# Side-chain changes in an antibody Fv modelled against excinuclease ABC subunit C

The target was excinuclease ABC subunit C from Alphaproteobacteria, a protein of bacterial nucleotide excision repair, and the sequence used may represent a single domain. The site combined a strand with neighbouring helices and loops, presenting hydrophobic side chains bordered by charged ones.

Target sequence: MTEGAFLYIVRCADGSFYIGTTRTALEIRIAQHKAGTFDGYTCTRLPVTLVFSQWFDRVTDAIENERKLKKWSRAKKEAFIRGDFTALKELSARRSRHPPKPTEI

Starting Fv: VH: QVQLVQSGAEVKKPGESVKVSCKASGYTFEDYYLHWVRQAPGQGLEWMGWILPMLDMRQYNEKFKGRVTITADKSTSTAYMELSSLRSEDTAVYYCARLTSYSAYWGQGTTVTVSS VL: DIQMTQSPSSLSASVGDRVTITCKASQNIEDFFAWYQQKPGKAPKLLISSASTLQSGVPSRFSGSGSGTDFTLTISSLQPEDFATYFCQQQFIQKYTFGQGTKVEIK

Here is the predicted structure of the unmutated complex.
Amino acid sequence: MTEGAFLYIVRCADGSFYIGTTRTALEIRIAQHKAGTFDGYTCTRLPVTLVFSQWFDRVTDAIENERKLKKWSRAKKEAFIRGDFTALKELSARRSRHPPKPTEI
Amino acid sequence: QVQLVQSGAEVKKPGESVKVSCKASGYTFEDYYLHWVRQAPGQGLEWMGWILPMLDMRQYNEKFKGRVTITADKSTSTAYMELSSLRSEDTAVYYCARLTSYSAYWGQGTTVTVSS
Amino acid sequence: DIQMTQSPSSLSASVGDRVTITCKASQNIEDFFAWYQQKPGKAPKLLISSASTLQSGVPSRFSGSGSGTDFTLTISSLQPEDFATYFCQQQFIQKYTFGQGTKVEIK
Repeated sequence: MTEGAFLYIVRCADGSFYIGTTRTALEIRIAQHKAGTFDGYTCTRLPVTLVFSQWFDRVTDAIENERKLKKWSRAKKEAFIRGDFTALKELSARRSRHPPKPTEI
Repeated sequence: QVQLVQSGAEVKKPGESVKVSCKASGYTFEDYYLHWVRQAPGQGLEWMGWILPMLDMRQYNEKFKGRVTITADKSTSTAYMELSSLRSEDTAVYYCARLTSYSAYWGQGTTVTVSS
Repeated sequence: DIQMTQSPSSLSASVGDRVTITCKASQNIEDFFAWYQQKPGKAPKLLISSASTLQSGVPSRFSGSGSGTDFTLTISSLQPEDFATYFCQQQFIQKYTFGQGTKVEIK
């Protein structure tokens, strides 16, 4: 039995993020989200775009990282997706309450 | 000042492994992706992978097919790249780099020469 | 994998010329795109981030444009210090790819 899993993030139509894990093929899970047949959160926020994926050899590591990421603000999730994760001072409320914007979809 | 200081040049034989270190200073090491990029003589840049130390998260270029291992030691702010089963075409300058969508800081490079 | 195709692979130009380098992505990468300059024996230097954002300390004669699949670097008036190799780079879904490079030679 495989004990690995993908951690993945999709961006929803409203700009929100859904974070999940899957032991099945990632492409199948993403197709389920896009079809609106997997999860109540994403099915009401179509279309969705896969913006991050990471294989973990141990499913427990994927779940632990999923839990950490879910606690992050939208600004931190956006920075992570862009590969720009930095100290919180660059995303602080004093500077801006908006995350760095992706240019467009 | 952000600094990335790499270990010294290496001469290796085919089939051996090399482990290059990259000591970071001037920033919170665990908060940033650290990349490894190589450049063979007269050739372009080739991305090898990254590590995000805060999450112990890694991604690799599939070209290396499990020959590369990237690790980090948060207590010493040092990243490592190990390339195994060396071939002559692995002769290159190996860089560590802190890359974001808005900034880049590069190590000085480490020359690895693979010859029999 | 996302392929990045640069053109031309090399060019010769005179000081004061306008130089244009292009890069095409094999799929939509939004603005997850950068331009780097590399001089012989040196590490690459970031010029343009997010397709069009000029980095601090980079002369204003450099500009970048494009999004999606087609990206352009322009040097409006080539200077002797601009002799270098230029690389495009994408980072969509955090898997990085560099273009093969464009060598700019001064006539």

All structures were computer models, and all binding effects were predicted from them rather than measured. HC and LC mark the Fv's heavy and light chains, and numbering is sequential along each chain. Each variant was built on and compared with the current lead, initially the starting Fv.

## Contacts around target F80–T86

HC S101→A changed a CDR-H3 serine that hydrogen-bonded to target D84 through both backbone and side chain. This variant was predicted to bind less tightly than the current lead. Alanine only grazed target R82, G83 and D84, suggesting that the hydroxyl had helped secure the loop in this pose.

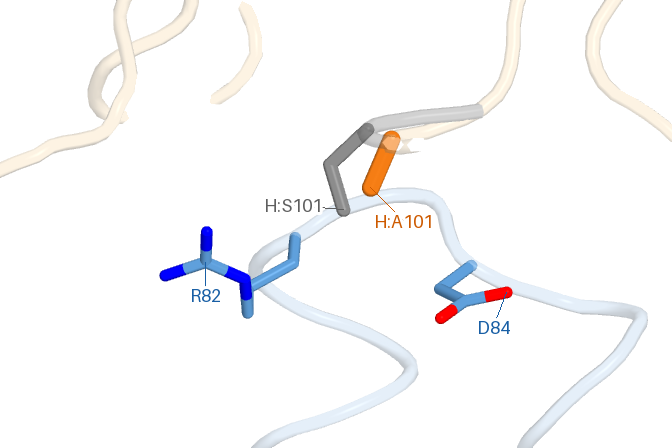
HC S101→A near target R82 and D84, with the old side chain in gray, the new one in orange and target residues in blue. Throughout, dashed lines are the polar contacts of just the one model drawn; the discussion ignores those that don't recur across predictions.

LC Q94→W replaced a CDR-L3 glutamine that lay against target F52 and I81 and hydrogen-bonded to the backbone of target F80. Predicted binding was much weaker. The complex could not be modelled reliably, so new contacts were unknown, but the indole may have been too bulky and unable to reproduce the hydrogen bond.

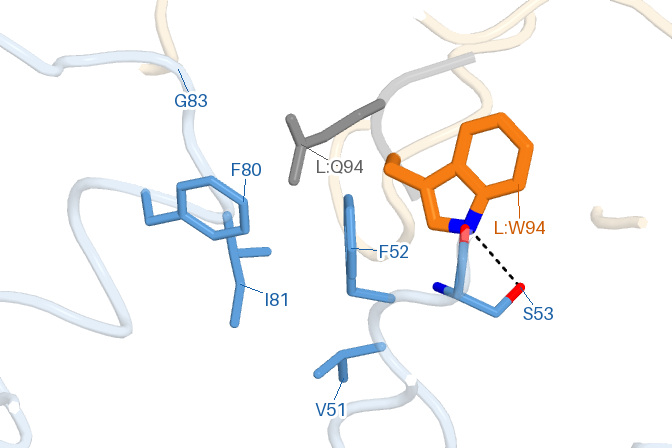
LC Q94→W with target F52, F80 and I81.

HC Y33→F removed the hydroxyl from a CDR-H1 ring that touched target F80 and G83 and hydrogen-bonded to the F80 backbone. The change was a predicted winner and entered the lead. Phenylalanine kept both ring contacts, while HC M57 lost contact with target F56. The hydrogen bond may not have repaid the cost of burying a polar group.

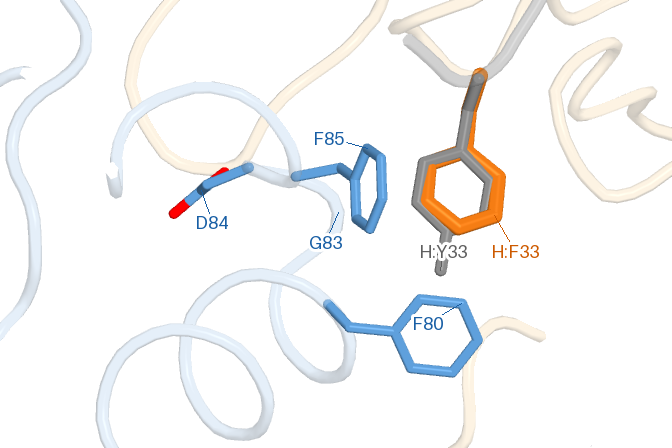
HC Y33→F beside target F80 and G83.

HC D31→R reversed the charge of a residue that only brushed target F85 and T86. Predicted affinity fell sharply. No reliable pose emerged, and repulsion from nearby target K89 remained only a possible explanation.

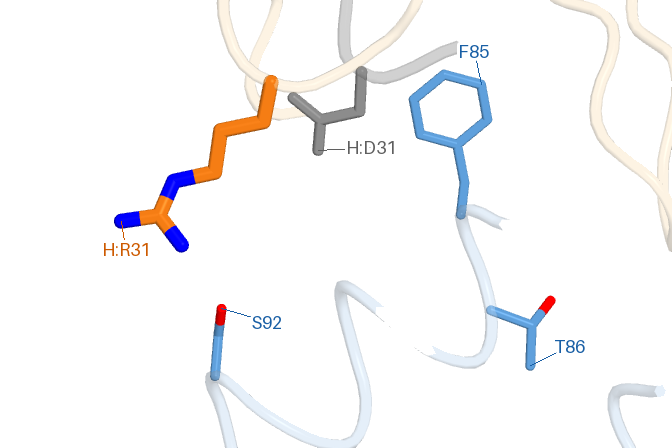
HC D31→R near target F85 and T86.

## The target strand and flanking surfaces

HC R58→S shortened a CDR-H2 residue whose backbone hydrogen-bonded to target Q54. The Fv was predicted to become neither a tighter nor a weaker binder, and the lead kept arginine. The bond persisted, as expected for an interaction that did not use the side chain.

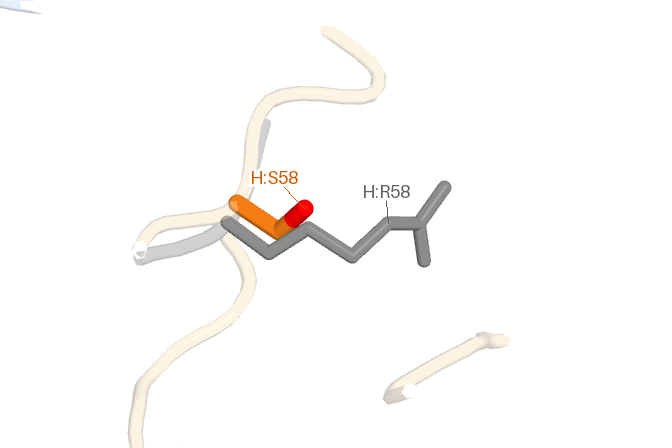
HC R58→S, with no target residue close enough to be drawn.

LC I93→M altered a CDR-L3 residue resting on target V51 and F52. It was a large predicted improvement and was carried forward. Methionine retained these contacts and also reached target L50. A side chain without isoleucine's branch next to the backbone probably extended more easily along this hydrophobic strand.

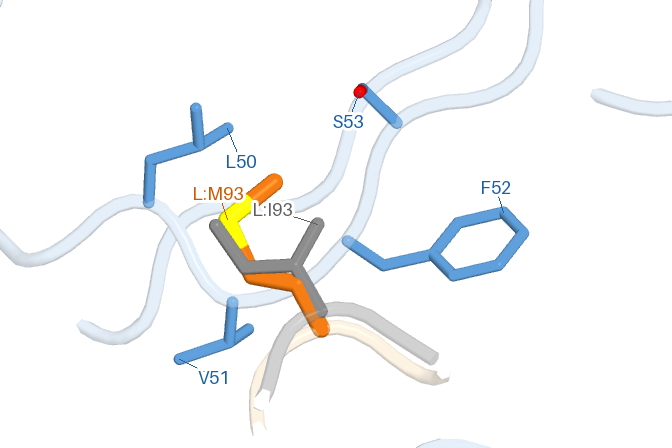
LC I93→M along target L50, V51 and F52.

HC L55→Y and LC F32→L were introduced together, where the leucine had contacted target W72 and the phenylalanine target I81 and R82. The variant was predicted to bind far less tightly than the current lead. Tyrosine touched target K68, W72 and F85 and hydrogen-bonded to W72, and LC Q94 gained a bond to the target I81 backbone. LC L32, however, reached only target R82. Crowding by tyrosine or loss of the LC ring could have outweighed the added contacts.

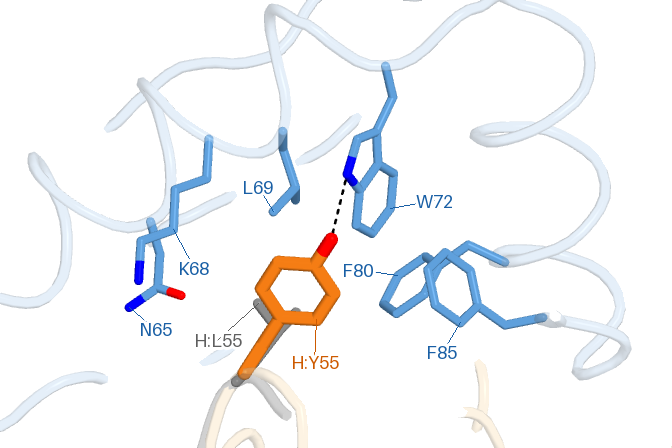
HC L55→Y among target K68, W72 and F85.

HC D31→F accompanied HC Y102→F. In the current lead, the aspartate formed a salt bridge with target K89 and the tyrosine lay against target D84. Modelled binding was weaker. HC F31 contacted target F85 and K89, and HC F102 stayed on target D84. Exchanging a charge pair for nonpolar contact was a plausible cost, although the missing tyrosine hydroxyl may also have mattered.

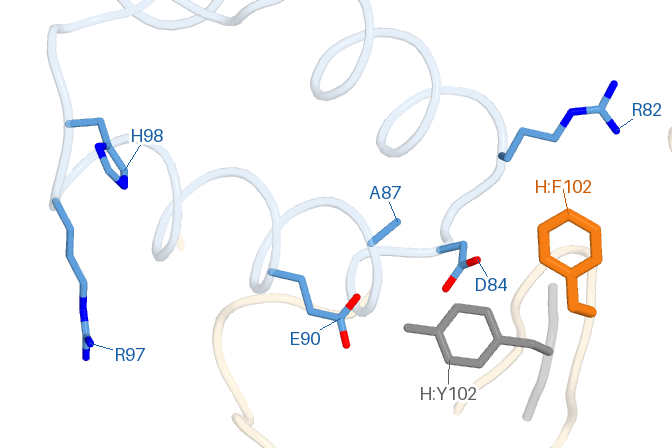
HC Y102→F near target R82 and D84.

HC S103→L was paired with LC D31→E. The serine had no persistent target contact, whereas the aspartate formed a salt bridge with target R82. The pair was a heavy loser in predicted binding. Leucine only skimmed target T103, and glutamate made no lasting contact. The salt bridge may have depended on aspartate's length as well as its charge, but neither change was tested alone.

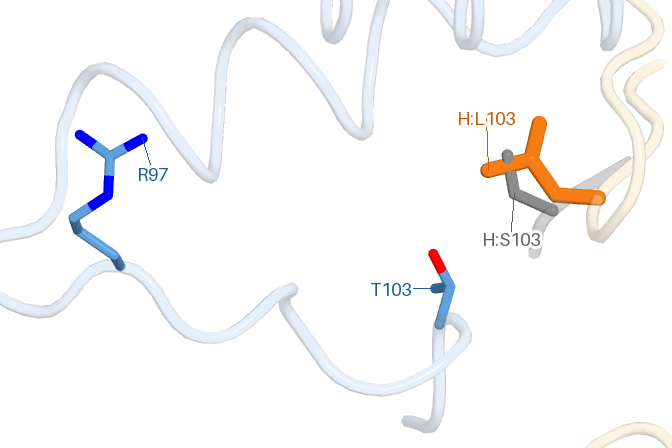
HC S103→L near target R97 and T103.

## The surface around target F85

HC F33→S removed the ring touching target F80 and G83, while LC S50→V changed a CDR-L2 residue at the fringe of target R82. Predicted affinity rose, and both changes joined the lead. Serine contacted target F85, and valine remained marginal to target R82. HC L55 gained contacts with target L69 and F80, and HC M57 regained target F56. Meanwhile, HC S101 lost its hydrogen bonds to target D84, and HC Q59 no longer rested against target Q54. Removing the ring may have let CDR-H2 settle closer, though the credit could not be divided between the changes.

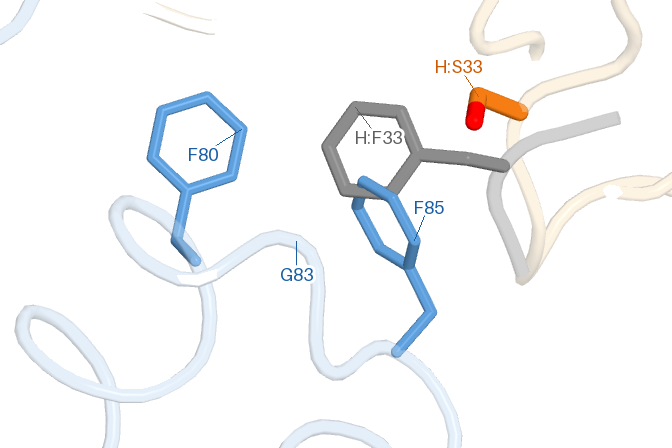
HC F33→S with target F80, G83 and F85.

HC S33→K lengthened the serine now touching target F85. The resulting Fv was predicted to bind neither more nor less tightly, so serine stayed. Lysine also contacted target F85, while HC M57 lost target F80 and HC T100 lost target F85. The position apparently accommodated a flexible chain without net benefit.

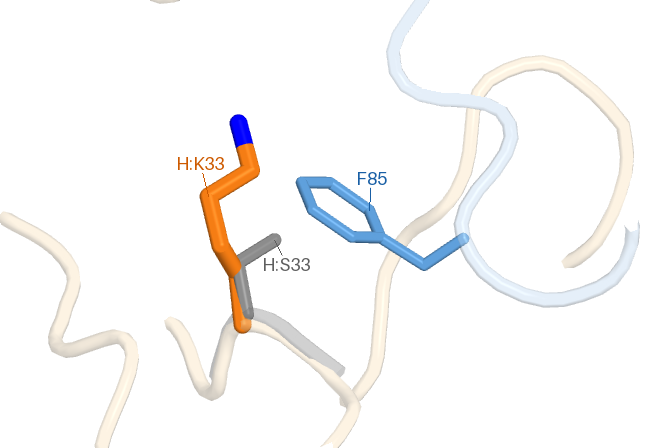
HC S33→K beside target F85.

HC D31→E and HC L52→F enlarged an aspartate now only grazing target F85 and K89 and a leucine resting on target F85. Together they were neutral for predicted binding and were not retained. Glutamate lay along target K89 and formed a salt bridge with it, and phenylalanine touched target F80 and F85. These gains may have been offset as HC L55 lost target L69 and F80 and HC M57 lost target F80.

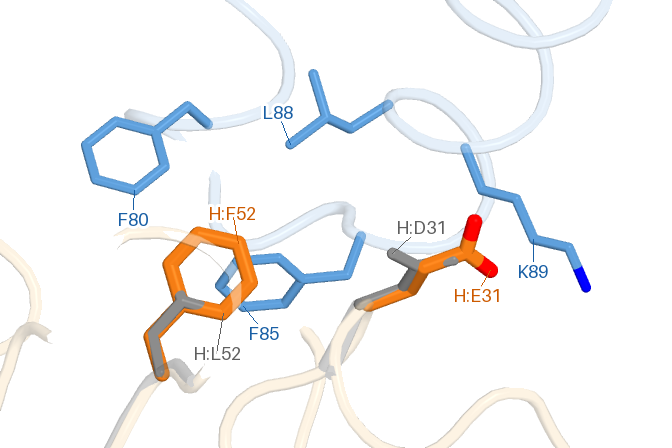
HC L52→F and HC D31→E with target F80, F85 and K89.

## Light-chain contacts and the CDR-H1 and CDR-H2 loops

LC Q94→I replaced the glutamine that touched target F52 and hydrogen-bonded to the target F80 backbone. This variant was predicted to bind less tightly than the current lead. Isoleucine contacted target F52, F80 and I81, and LC F92 reached target V51, but the hydrogen bond was gone. Taken with the tryptophan result, this suggested that a slender polar side chain was worth more here than added hydrophobic surface.

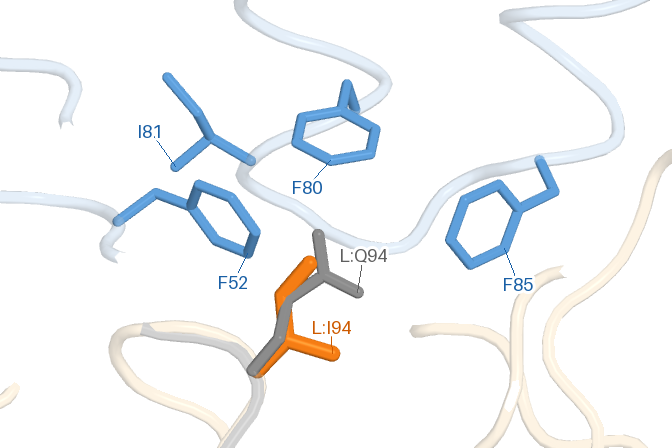
LC Q94→I among target F52, F80 and I81.

HC Y32→G was combined with LC V50→I. The tyrosine had covered target F85 and T86 and hydrogen-bonded to T86, while the valine made only glancing contact with target R82. Computed binding was much weaker. Glycine scarcely reached target F85, and isoleucine remained peripheral. HC T100 shifted from target F85 to G83, HC S101 exchanged its backbone bond to target G83 for bonds to the target R82 backbone, and HC L55 lost target L69. Removal of the tyrosine was the likelier cause, though it was not isolated.

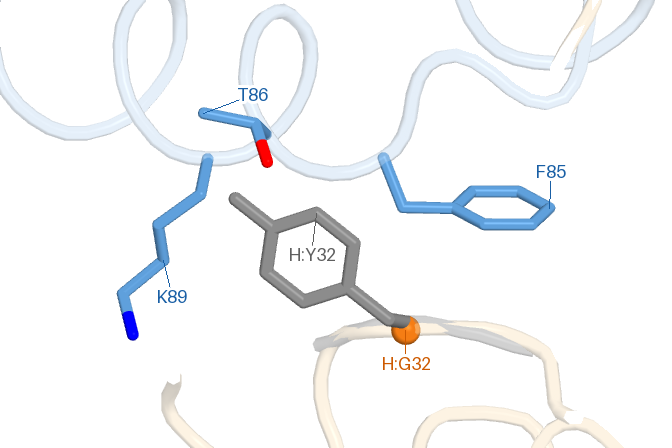
HC Y32→G near target F85 and T86.

HC R58→A and LC E30→R changed, respectively, the backbone partner of target Q54 and the salt-bridge partner of target R11. The pair was a clear loser, with a large predicted drop in binding. Alanine kept the backbone bond, but LC R30 placed a positive charge near target R82, and HC M57 lost target F80. Since serine had been tolerated at HC 58, the charge reversal was the more probable culprit.

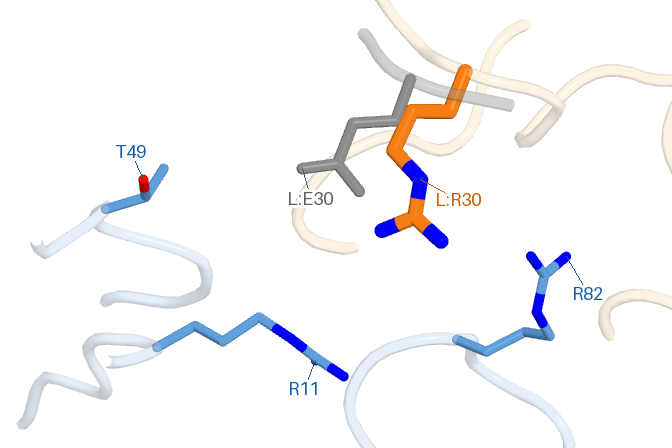
LC E30→R with target R11 and R82.

HC L52→M altered the leucine lying against target F85. Predicted affinity dropped steeply. Methionine still touched target F85, so the contacts did not explain the loss.

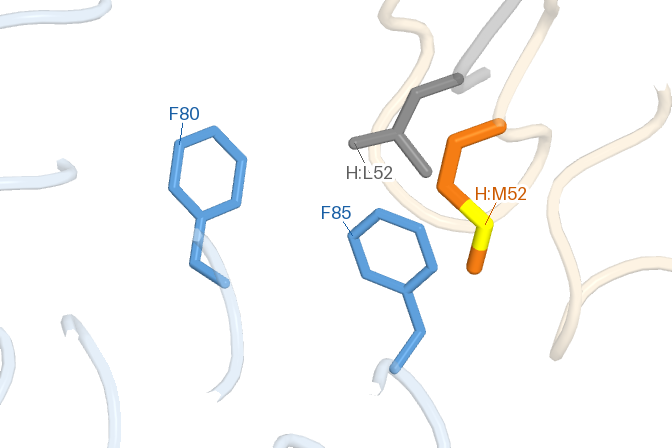
HC L52→M beside target F80 and F85.

LC M93→L replaced the methionine spanning target L50, V51 and F52. The modelled Fv became neither a tighter nor a weaker binder, and methionine was kept. Leucine lost target F52 but held V51 and L50, supporting the inference that reaching L50 distinguished both residues from isoleucine.

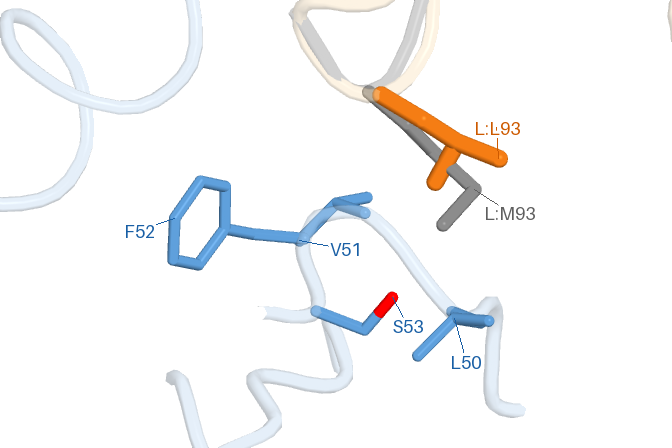
LC M93→L along target L50, V51 and F52.

HC Y32→N and HC R58→L changed the tyrosine engaging target F85 and T86 and the arginine whose backbone bonded to target Q54. The combination was a setback for predicted binding. Leucine preserved the backbone bond, but asparagine only brushed target F85 and T86. HC T100, S101 and L55 shifted their contacts as they had with glycine, suggesting that the tyrosine helped position the neighbouring loops.

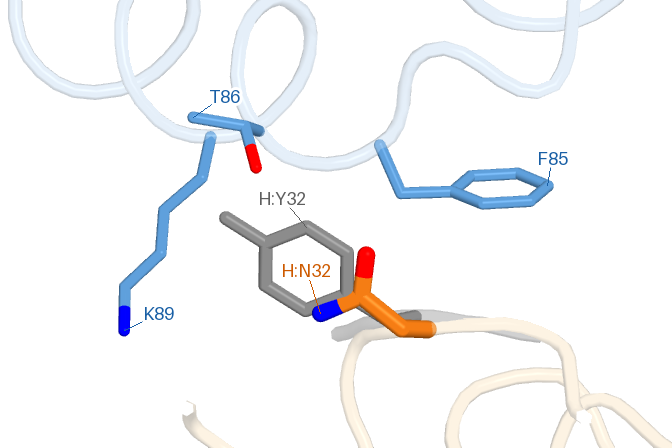
HC Y32→N near target F85 and T86.

## The resulting interface

The best design carried HC Y33→S (by way of phenylalanine), LC S50→V and LC I93→M. It was predicted to bind far more tightly than the starting Fv, and its interface was modelled with confidence.

Final Fv: VH: QVQLVQSGAEVKKPGESVKVSCKASGYTFEDYSLHWVRQAPGQGLEWMGWILPMLDMRQYNEKFKGRVTITADKSTSTAYMELSSLRSEDTAVYYCARLTSYSAYWGQGTTVTVSS VL: DIQMTQSPSSLSASVGDRVTITCKASQNIEDFFAWYQQKPGKAPKLLISVASTLQSGVPSRFSGSGSGTDFTLTISSLQPEDFATYFCQQQFMQKYTFGQGTKVEIK

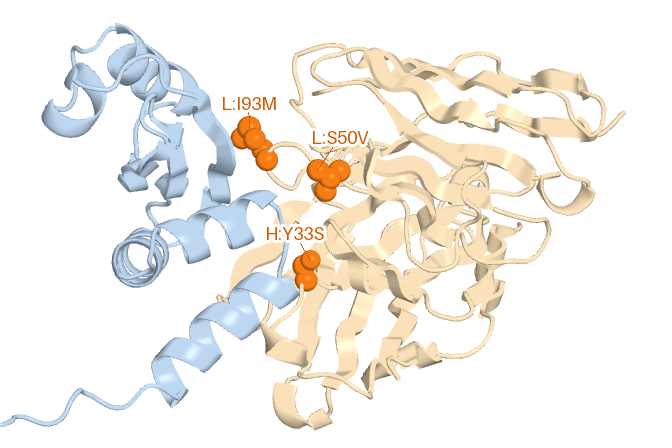
The whole final complex, with the target in pale blue, the Fv in pale orange and side chains that differ from the start as orange spheres.

The predictions favored hydrophobic coverage of target L50–F52 by methionine or leucine at LC 93, with glutamine at LC 94 bonding to the target F80 backbone. Around target F85, they favored tyrosine at HC 32 and leucine at HC 52. Serine or lysine sufficed at HC 33, with valine present at LC 50. HC L55 and M57 covered the hydrophobic surface around target F80, and LC F32 lay against target I81 and R82.

At the rim, the models favored LC E30 opposite target R11, LC D31 opposite target R82 and an acidic residue at HC 31 near target K89, although much of this evidence came from paired changes. Serine was preferred to alanine at HC 101 in the starting pose, whereas HC 58 appeared to need only its backbone. The predictions argued against positive charge facing these basic target residues, tryptophan or isoleucine at LC 94, methionine at HC 52 and, less directly, removal of the HC Y32 ring.